Client: My target is bacterial ribosome-binding factor A: MSKNLPYSRGDRIADEIYMMINESLVMRIADPRLVNVRITRVRMTKDLRIAYVYFHMYDTNDELKLSAASGLESAKGFLKREIGSALALKFVPDLKFFFDESIELCEKIDALSGGR

My starting antibody Fv is: VH: QVQLQQSDAELVKPGASVKISCKASGYTFTKGYMHWAKQKPEQGLEWIGYIYPNSGNTKYNEKFKGKATLTADKSSSTAYMQLNSLTSEDSAVYFCKRIPFDHWGQGTTLTVSS VL: DIQMTQSPASLSVSVGETVTITCRASENVYSNLAWYQQKQGKSPQLLVYAADKLEDGVPSRFSGSGSGTQYSLKINSLQSEDFGSYYCQHSLIIPPTFGGGTRLEIK

In silico complex, binder last:
Amino acid sequence: MSKNLPYSRGDRIADEIYMMINESLVMRIADPRLVNVRITRVRMTKDLRIAYVYFHMYDTNDELKLSAASGLESAKGFLKREIGSALALKFVPDLKFFFDESIELCEKIDALSGGR
Amino acid sequence: QVQLQQSDAELVKPGASVKISCKASGYTFTKGYMHWAKQKPEQGLEWIGYIYPNSGNTKYNEKFKGKATLTADKSSSTAYMQLNSLTSEDSAVYFCKRIPFDHWGQGTTLTVSS
Amino acid sequence: DIQMTQSPASLSVSVGETVTITCRASENVYSNLAWYQQKQGKSPQLLVYAADKLEDGVPSRFSGSGSGTQYSLKINSLQSEDFGSYYCQHSLIIPPTFGGGTRLEIK
Repeated sequence: MSKNLPYSRGDRIADEIYMMINESLVMRIADPRLVNVRITRVRMTKDLRIAYVYFHMYDTNDELKLSAASGLESAKGFLKREIGSALALKFVPDLKFFFDESIELCEKIDALSGGR
Repeated sequence: QVQLQQSDAELVKPGASVKISCKASGYTFTKGYMHWAKQKPEQGLEWIGYIYPNSGNTKYNEKFKGKATLTADKSSSTAYMQLNSLTSEDSAVYFCKRIPFDHWGQGTTLTVSS
Repeated sequence: DIQMTQSPASLSVSVGETVTITCRASENVYSNLAWYQQKQGKSPQLLVYAADKLEDGVPSRFSGSGSGTQYSLKINSLQSEDFGSYYCQHSLIIPPTFGGGTRLEIK
């Protein structure tokens, strides 16, 4: 009997966290450090205790990236409360924020390949 | 040497509209956000909203939706705030402020009198 | 909206004294709190951001502290140029709101 594993619980939780944080950034959060920030992807650890949350911002530099990371850390408690409430989770995963370097890499590849 | 130069004080009648300008210099206008605040002597400061000049995207304090309209002209590096249907409650000093940095305009006093 | 309650509303003190101004938020603002100084007839100027980070160029006699719903601005050894009004502001969620202000006057 083959085992075709379905979409994991971790993948579903990651998708929900992705949607919720992006909605909060657009609709609720006022922090000026975060005004141009978006979440690009979320990945859960296997034990579901940590969500790796990747963010990006256009027209950025090292100062703005550092400022955005600091703003996300400041918003972490608020975001975890929103996640716990909306998903009815008794124990909410910790959030770890990283700038999404893959967006920058894709742009460099496009430039080198003539836009492909 | 960043400067935000606001338009001169205004004296207007109830029911009128006014457009306050905030001209930016010393930085790239499209790489920052422009916020607006209202200050009445006895009530302190209130946040009105912001505009991102590069895209024209805005966010408003719900209290000021329908009262204030924020626009920006990239070619003149100038942000604008229009206030409609003016009443004596709109009499205040209005400030523009650049984000993420702490640069403020000098303030524009609006007096609405009958 | 998150309400910011600032106290005292006014304070009369002498040069050289140490002053503490407090700001209470109606709910947790997760240290998303700033302190501004405003001199008569001037625009506000940022002193402290993120509850305890001193803005560049601000004298070290100013310090911010607090977490959750309770925050403070402390001014050690007051100078004559420190008299004016002080405001706290949260920037957690829309709308960012200000405290009612504290007027600091020379005694």

How does it sit?

Consultant: Every structure and effect here is predicted by computer, with no binding measured. Numbering is sequential along each chain.

In CDR-L3, light Ser91, Leu92 and Ile94 form backbone-to-backbone hydrogen bonds with target Asp31, Ala30 and Arg28, respectively. Light Tyr30, Leu92 and Ile93 gather around Phe78 on a target helix. Heavy Ile99 rests on target Pro32, and heavy Tyr33 and Tyr50 on target Val35.

Client: Is light leucine 92 to arginine a favourable mutation?

Consultant: No, it is predicted to be unfavourable. Leucine lies against target Phe78, and with arginine the antibody cannot be placed reliably. A charged group probably suits this hydrophobic patch poorly.

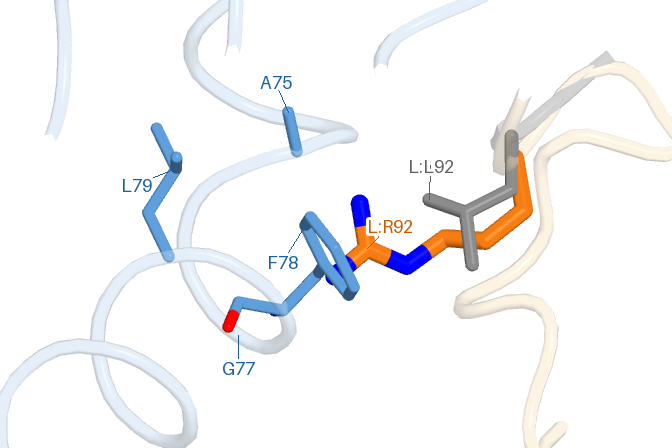
Light leucine 92 to arginine, overlaid on the earlier pose, with the old side chain gray, the new orange, and target Ala75, Gly77, Phe78 and Leu79 blue. Dashes in these pictures mark polar contacts in a single prediction; the discussion ignores those that don't recur across predictions.

Client: With heavy lysine 31 to tyrosine and light isoleucine 93 to valine, is binding tighter or looser?

Consultant: Looser, as modelled, with no dependable pose. The lysine has no steady contact, while the isoleucine meets target Arg28 and Phe78. Valine may cover them less well, but either mutation could be responsible.

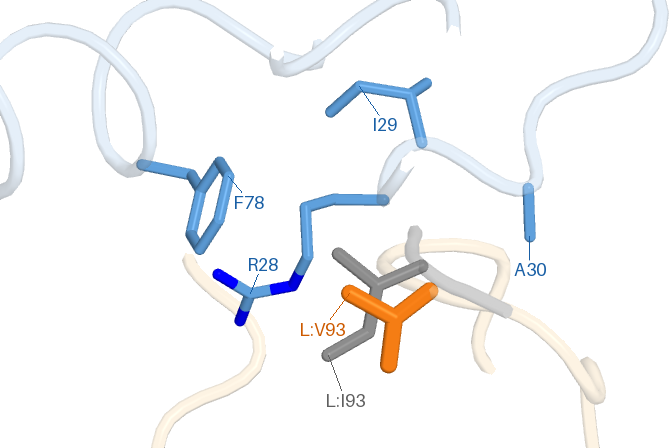
Light isoleucine 93 to valine, beside target Arg28 and Phe78.

Client: Would heavy lysine 59 to arginine with heavy proline 100 to alanine strengthen the grip?

Consultant: No, the predicted grip weakens. The lysine hydrogen-bonds to the backbone of target Val26, and the proline grazes target Leu64. The variant's placement is uncertain, so contacts cannot explain the loss.

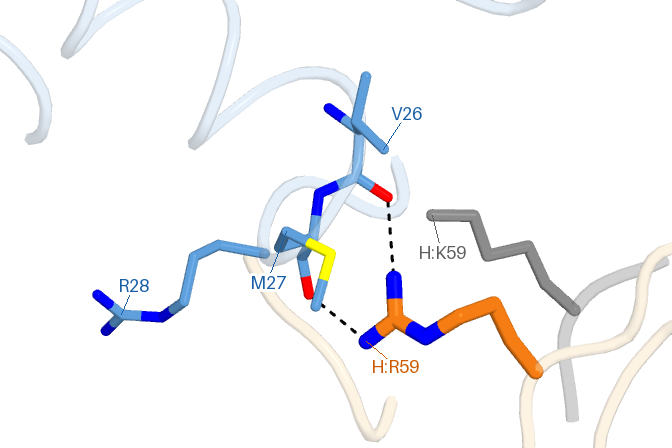
Heavy lysine 59 to arginine, near target Val26, Met27 and Arg28.

Client: Does light isoleucine 94 to tyrosine sacrifice binding strength?

Consultant: No, predicted strength improves greatly. Tyrosine keeps the backbone bond to target Arg28 and extends the packing from Ala30 to Arg28 and Ile29, so its broad ring plausibly covers this stretch better. Elsewhere, heavy Lys31 reaches target Asp59, heavy Pro100 meets target Pro32, and heavy Lys59 bonds to the backbone of target Met27. This becomes the working design.

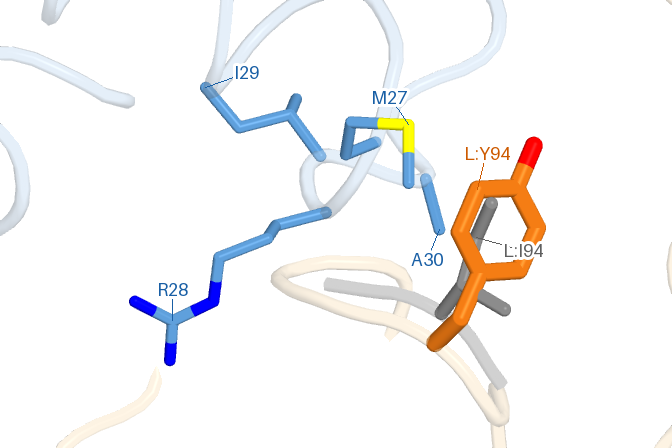
Light isoleucine 94 to tyrosine, along target Met27 through Ala30.

Client: True or false: light lysine 53 to threonine changes binding very little.

Consultant: True, by prediction. Lysine only brushes target Ser70 and threonine makes no lasting contact, so little seems at stake. The working design keeps lysine.

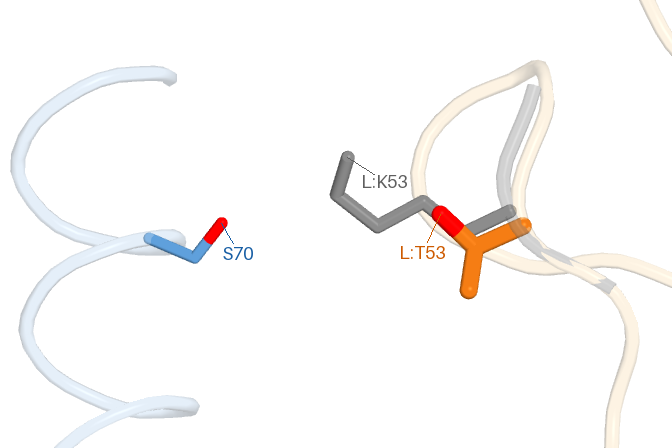
Light lysine 53 to threonine, with target Ser70.

Client: Is light tyrosine 30 to valine with light tyrosine 94 to valine likely to be harmful?

Consultant: Yes, the predicted harm is large, and no reliable pose emerges. Light Tyr30 covers target Gly77 and Phe78, and light Tyr94 covers target Arg28 through Ala30. Valine probably lacks the reach of those rings, though the two effects cannot be separated.

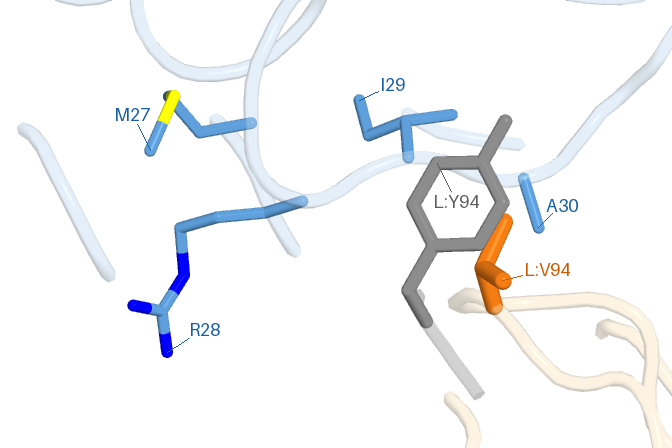
Light tyrosine 94 to valine, along target Met27 through Ala30.

Client: Is light alanine 50 to serine with light tyrosine 94 to phenylalanine favourable?

Consultant: No, it is computed to be unfavourable. Serine skims target Arg33, as alanine does, and also Ser74. Phenylalanine keeps the backbone bond and the contact with target Ala30, but no longer lies against Arg28 and Ile29. Heavy-chain contacts shift from target Met27 and Pro32 toward Asn36, Glu63 and Leu64. The tyrosine hydroxyl may help seat the ring, but this trial does not isolate it.

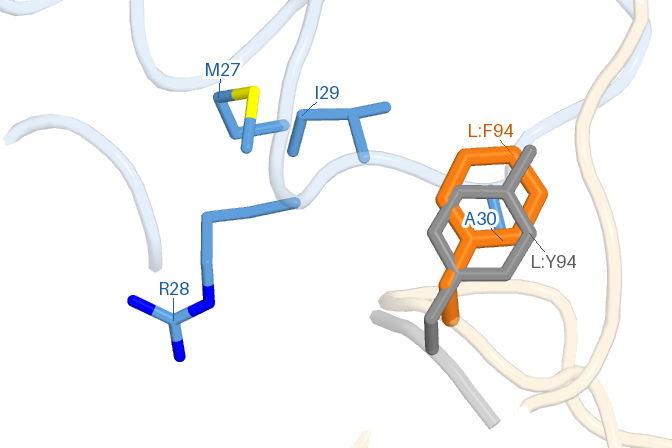
Light tyrosine 94 to phenylalanine, along target Met27 through Ala30.

Client: Relative to the working design, is light serine 91 to glycine tighter or looser?

Consultant: Looser, in the prediction. The backbone bond to target Asp31 survives, while heavy Lys31 loses target Asp59. Local contacts do not explain this; glycine may make the loop too flexible.

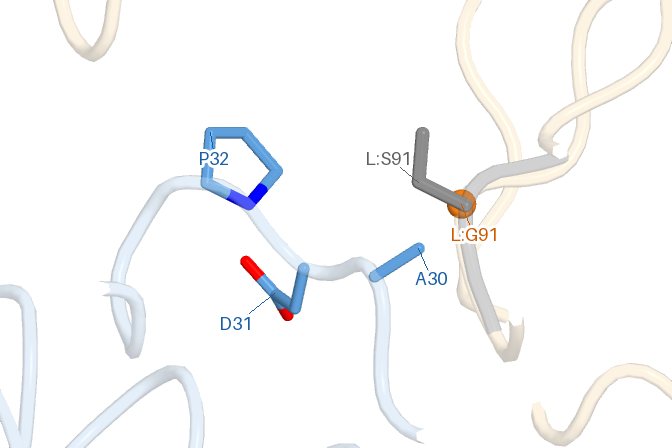
Light serine 91 to glycine, beside target Ala30, Asp31 and Pro32.

Client: Would light asparagine 32 to tyrosine strengthen the grip?

Consultant: No, the modelled grip weakens sharply, and the pose becomes uncertain. Asparagine sits lightly among target Asp31, Arg33, Ser74 and Ala75. Tyrosine is probably too bulky for this gap between loop and helix.

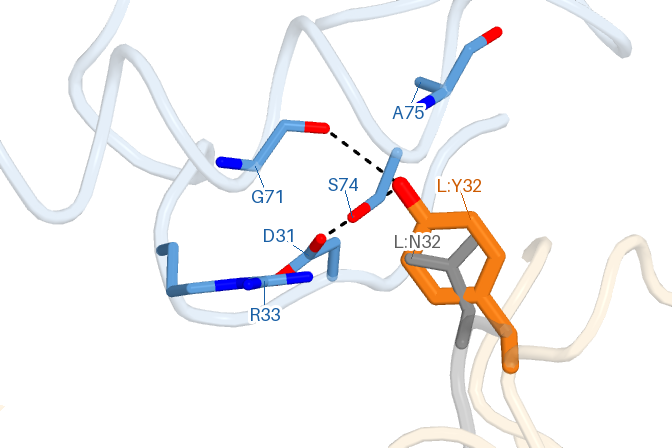
Light asparagine 32 to tyrosine, among target Asp31, Arg33, Ser74 and Ala75.

Client: Does light tyrosine 30 to aspartate sacrifice strength?

Consultant: Yes, much of the predicted strength goes. Yet aspartate still touches target Gly77 and Phe78, adding a hydrogen bond to the Phe78 backbone and a salt bridge to Arg81. Heavy Phe101 gains target Glu63, while heavy Lys59 loses its bond to target Met27. The contacts alone hardly explain the drop. Perhaps the polar bonds cannot repay removing an aromatic ring and stripping water from a charge.

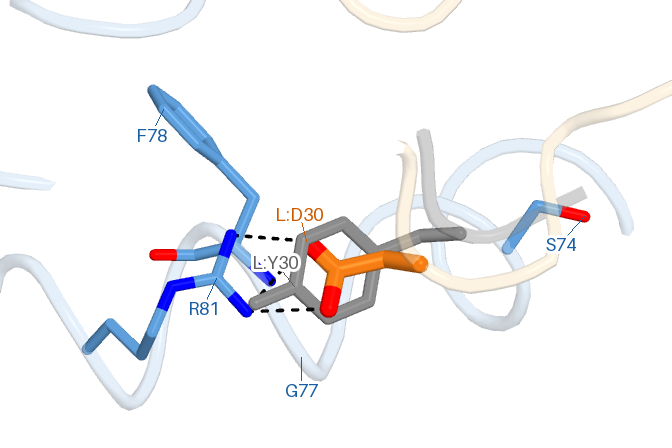
Light tyrosine 30 to aspartate, near target Gly77, Phe78 and Arg81.

Client: True or false: heavy isoleucine 99 to leucine with light leucine 92 to asparagine changes little.

Consultant: False; predicted binding deteriorates badly, leaving no trustworthy pose. The heavy mutation reshapes the side chain on target Pro32, and the light one makes a neighbour of target Phe78 polar. The latter echoes the arginine trial, but both may contribute.

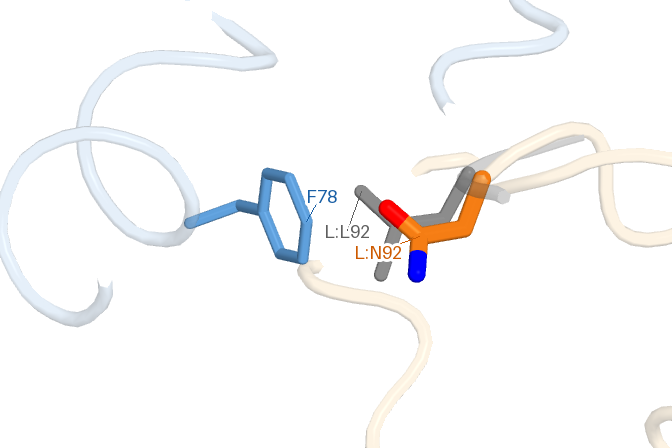
Light leucine 92 to asparagine, beside target Phe78.

Client: Is heavy tyrosine 33 to isoleucine with light leucine 92 to lysine likely to do harm?

Consultant: Yes, severe harm is expected, and the antibody finds no clear placement. The ring on target Val35 goes, and a charge replaces the leucine on target Phe78. That fits a hydrophobic preference at light 92 without proving it.

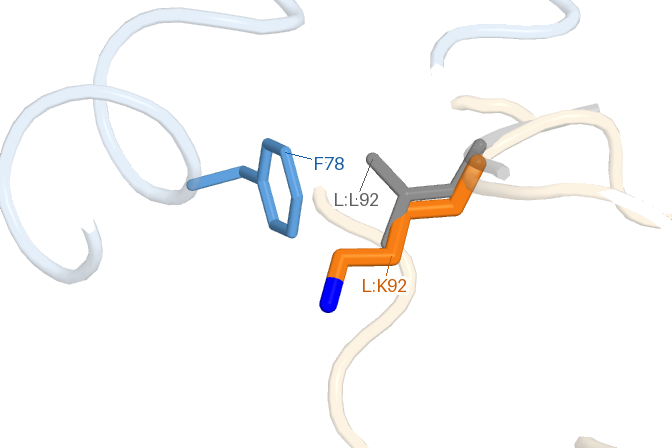
Light leucine 92 to lysine, overlaid on the earlier pose beside target Phe78.

Client: Is light isoleucine 93 to serine favourable?

Consultant: No, it is predicted to be strongly unfavourable, without a settled pose. Isoleucine spans target Arg28 and Phe78, and small, polar serine probably cannot fill that space.

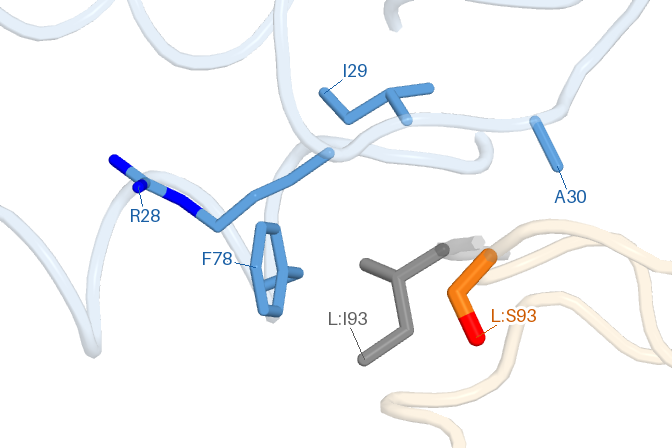
Light isoleucine 93 to serine, beside target Arg28 and Phe78.

Client: Does heavy lysine 59 to leucine give a tighter or looser binder?

Consultant: Neither; predicted affinity roughly matches the working design, which keeps lysine. The hydrogen bond to the backbone of target Met27 gives way to a faint touch, and light Ser91 picks up target Ala30. That bond appears dispensable.

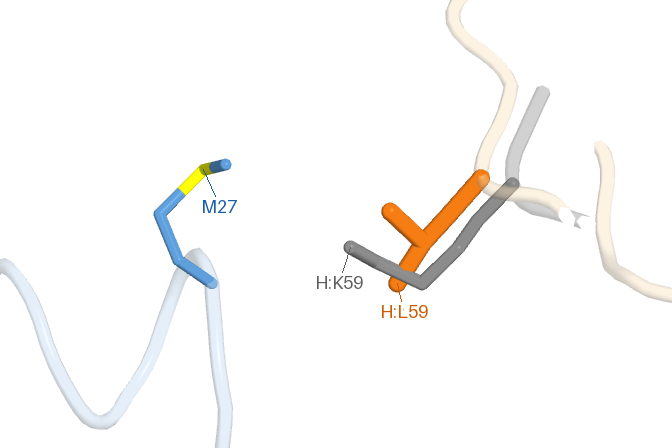
Heavy lysine 59 to leucine, beside target Met27.

Client: Would light asparagine 32 to glutamine with light serine 91 to glutamate strengthen the grip?

Consultant: Yes, the computed grip strengthens. Where asparagine makes only glancing contact, glutamine hydrogen-bonds to target Asp31 and Arg33 and leans on Ser74. Glutamate keeps the backbone bond to target Asp31 and adds packing against Pro32. Heavy Tyr33 also bonds to the backbone of target Val35. The longer side chains seem to close gaps, and both enter the working design, their separate shares unknown.

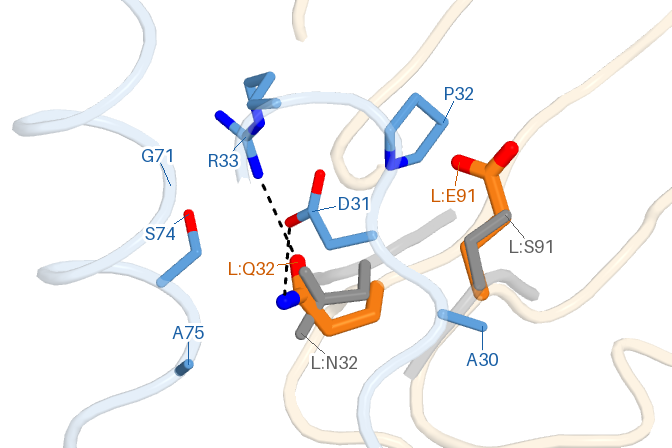
Light asparagine 32 to glutamine and serine 91 to glutamate, with target Asp31, Pro32, Arg33 and Ser74.

Client: Does light lysine 53 to asparagine with light glutamate 91 to serine sacrifice strength?

Consultant: Yes, the predicted loss is large. Asparagine drops lysine's faint contacts with target Arg33 and Ser70. Serine keeps the backbone bond but loses target Pro32; light Gln32 also stops leaning on target Ser74, and heavy Tyr33 loses its hydrogen bond. Since light 53 tolerates threonine, losing glutamate is the likelier cause.

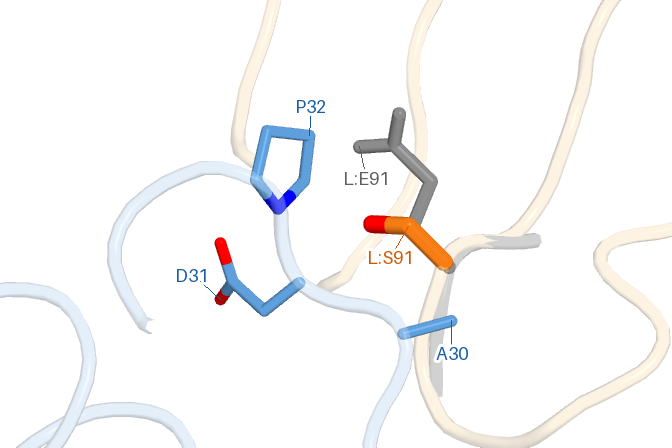
Light glutamate 91 to serine, beside target Ala30, Asp31 and Pro32.

Client: True or false: light glutamine 32 to asparagine with light isoleucine 93 to leucine changes little.

Consultant: False; modelled binding deteriorates. Asparagine gives up the hydrogen bonds to target Asp31 and Arg33 and only skims Ser74. Leucine retains target Arg28 and Phe78 and adds Ile29. Shorter reach at light 32 is a plausible cause, though leucine's shape could also matter.

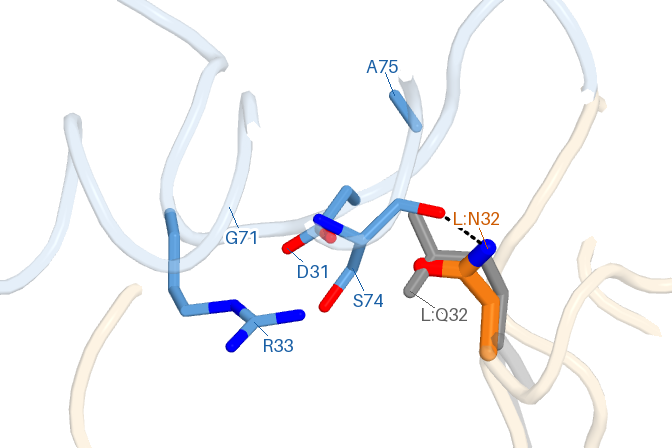
Light glutamine 32 to asparagine, among target Asp31, Arg33, Ser74 and Ala75.

Client: Is heavy phenylalanine 101 to lysine with light glutamine 32 to isoleucine likely to be harmful?

Consultant: No, it is predicted to be beneficial, and both mutations are kept. Phenylalanine only grazes target Leu64, and lysine has no steady partner. Isoleucine trades glutamine's hydrogen bonds for close packing against target Asp31, Ser74 and Ala75, while heavy Pro100 gains target Val35. A snug fit may matter more here than polar bonds, but neither mutation appears alone.

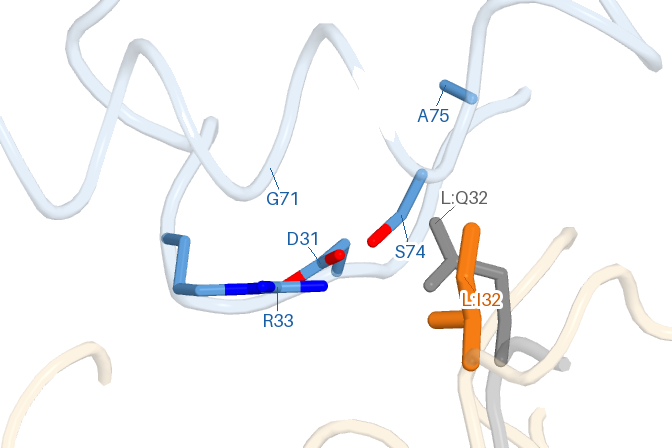
Light glutamine 32 to isoleucine, among target Asp31, Arg33, Ser74 and Ala75.

Client: Which design is best overall?

Consultant: This working design, predicted to bind far better than the start, carries light Ile32, Glu91 and Tyr94 and heavy Lys101: VH: QVQLQQSDAELVKPGASVKISCKASGYTFTKGYMHWAKQKPEQGLEWIGYIYPNSGNTKYNEKFKGKATLTADKSSSTAYMQLNSLTSEDSAVYFCKRIPKDHWGQGTTLTVSS VL: DIQMTQSPASLSVSVGETVTITCRASENVYSILAWYQQKQGKSPQLLVYAADKLEDGVPSRFSGSGSGTQYSLKINSLQSEDFGSYYCQHELIYPPTFGGGTRLEIK

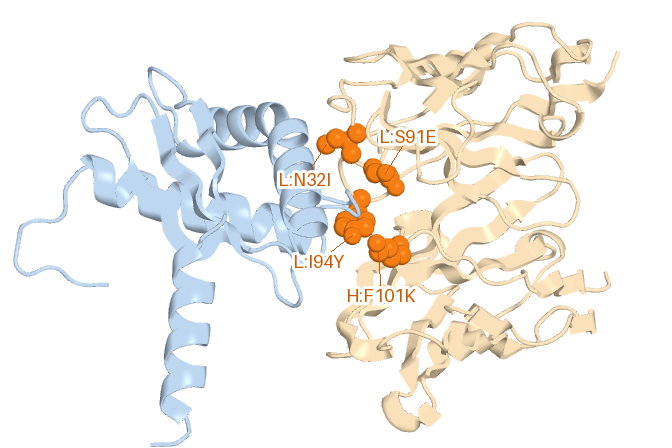
The final complex, with the target pale blue, the antibody pale orange and mutated side chains as orange spheres.

Client: What does this target want from a binder?

Consultant: The predictions favour a CDR-L3 backbone paired with target Arg28, Ala30 and Asp31, and nonpolar surface around target Phe78 from light Tyr30, Leu92 and Ile93. They prefer tyrosine at light 94 and, on evidence from paired mutations, glutamate at light 91 and a medium-sized, gap-filling residue such as isoleucine at light 32. Heavy Tyr33, Ile99 and Pro100 supply hydrophobic cover for the patch at target Pro32 and Val35. Light 53 and heavy 59 look more tolerant.

The predictions argue against charged or small polar replacements around target Phe78, even when they add a salt bridge, and against glycine at light 91 or a bulky ring at light 32.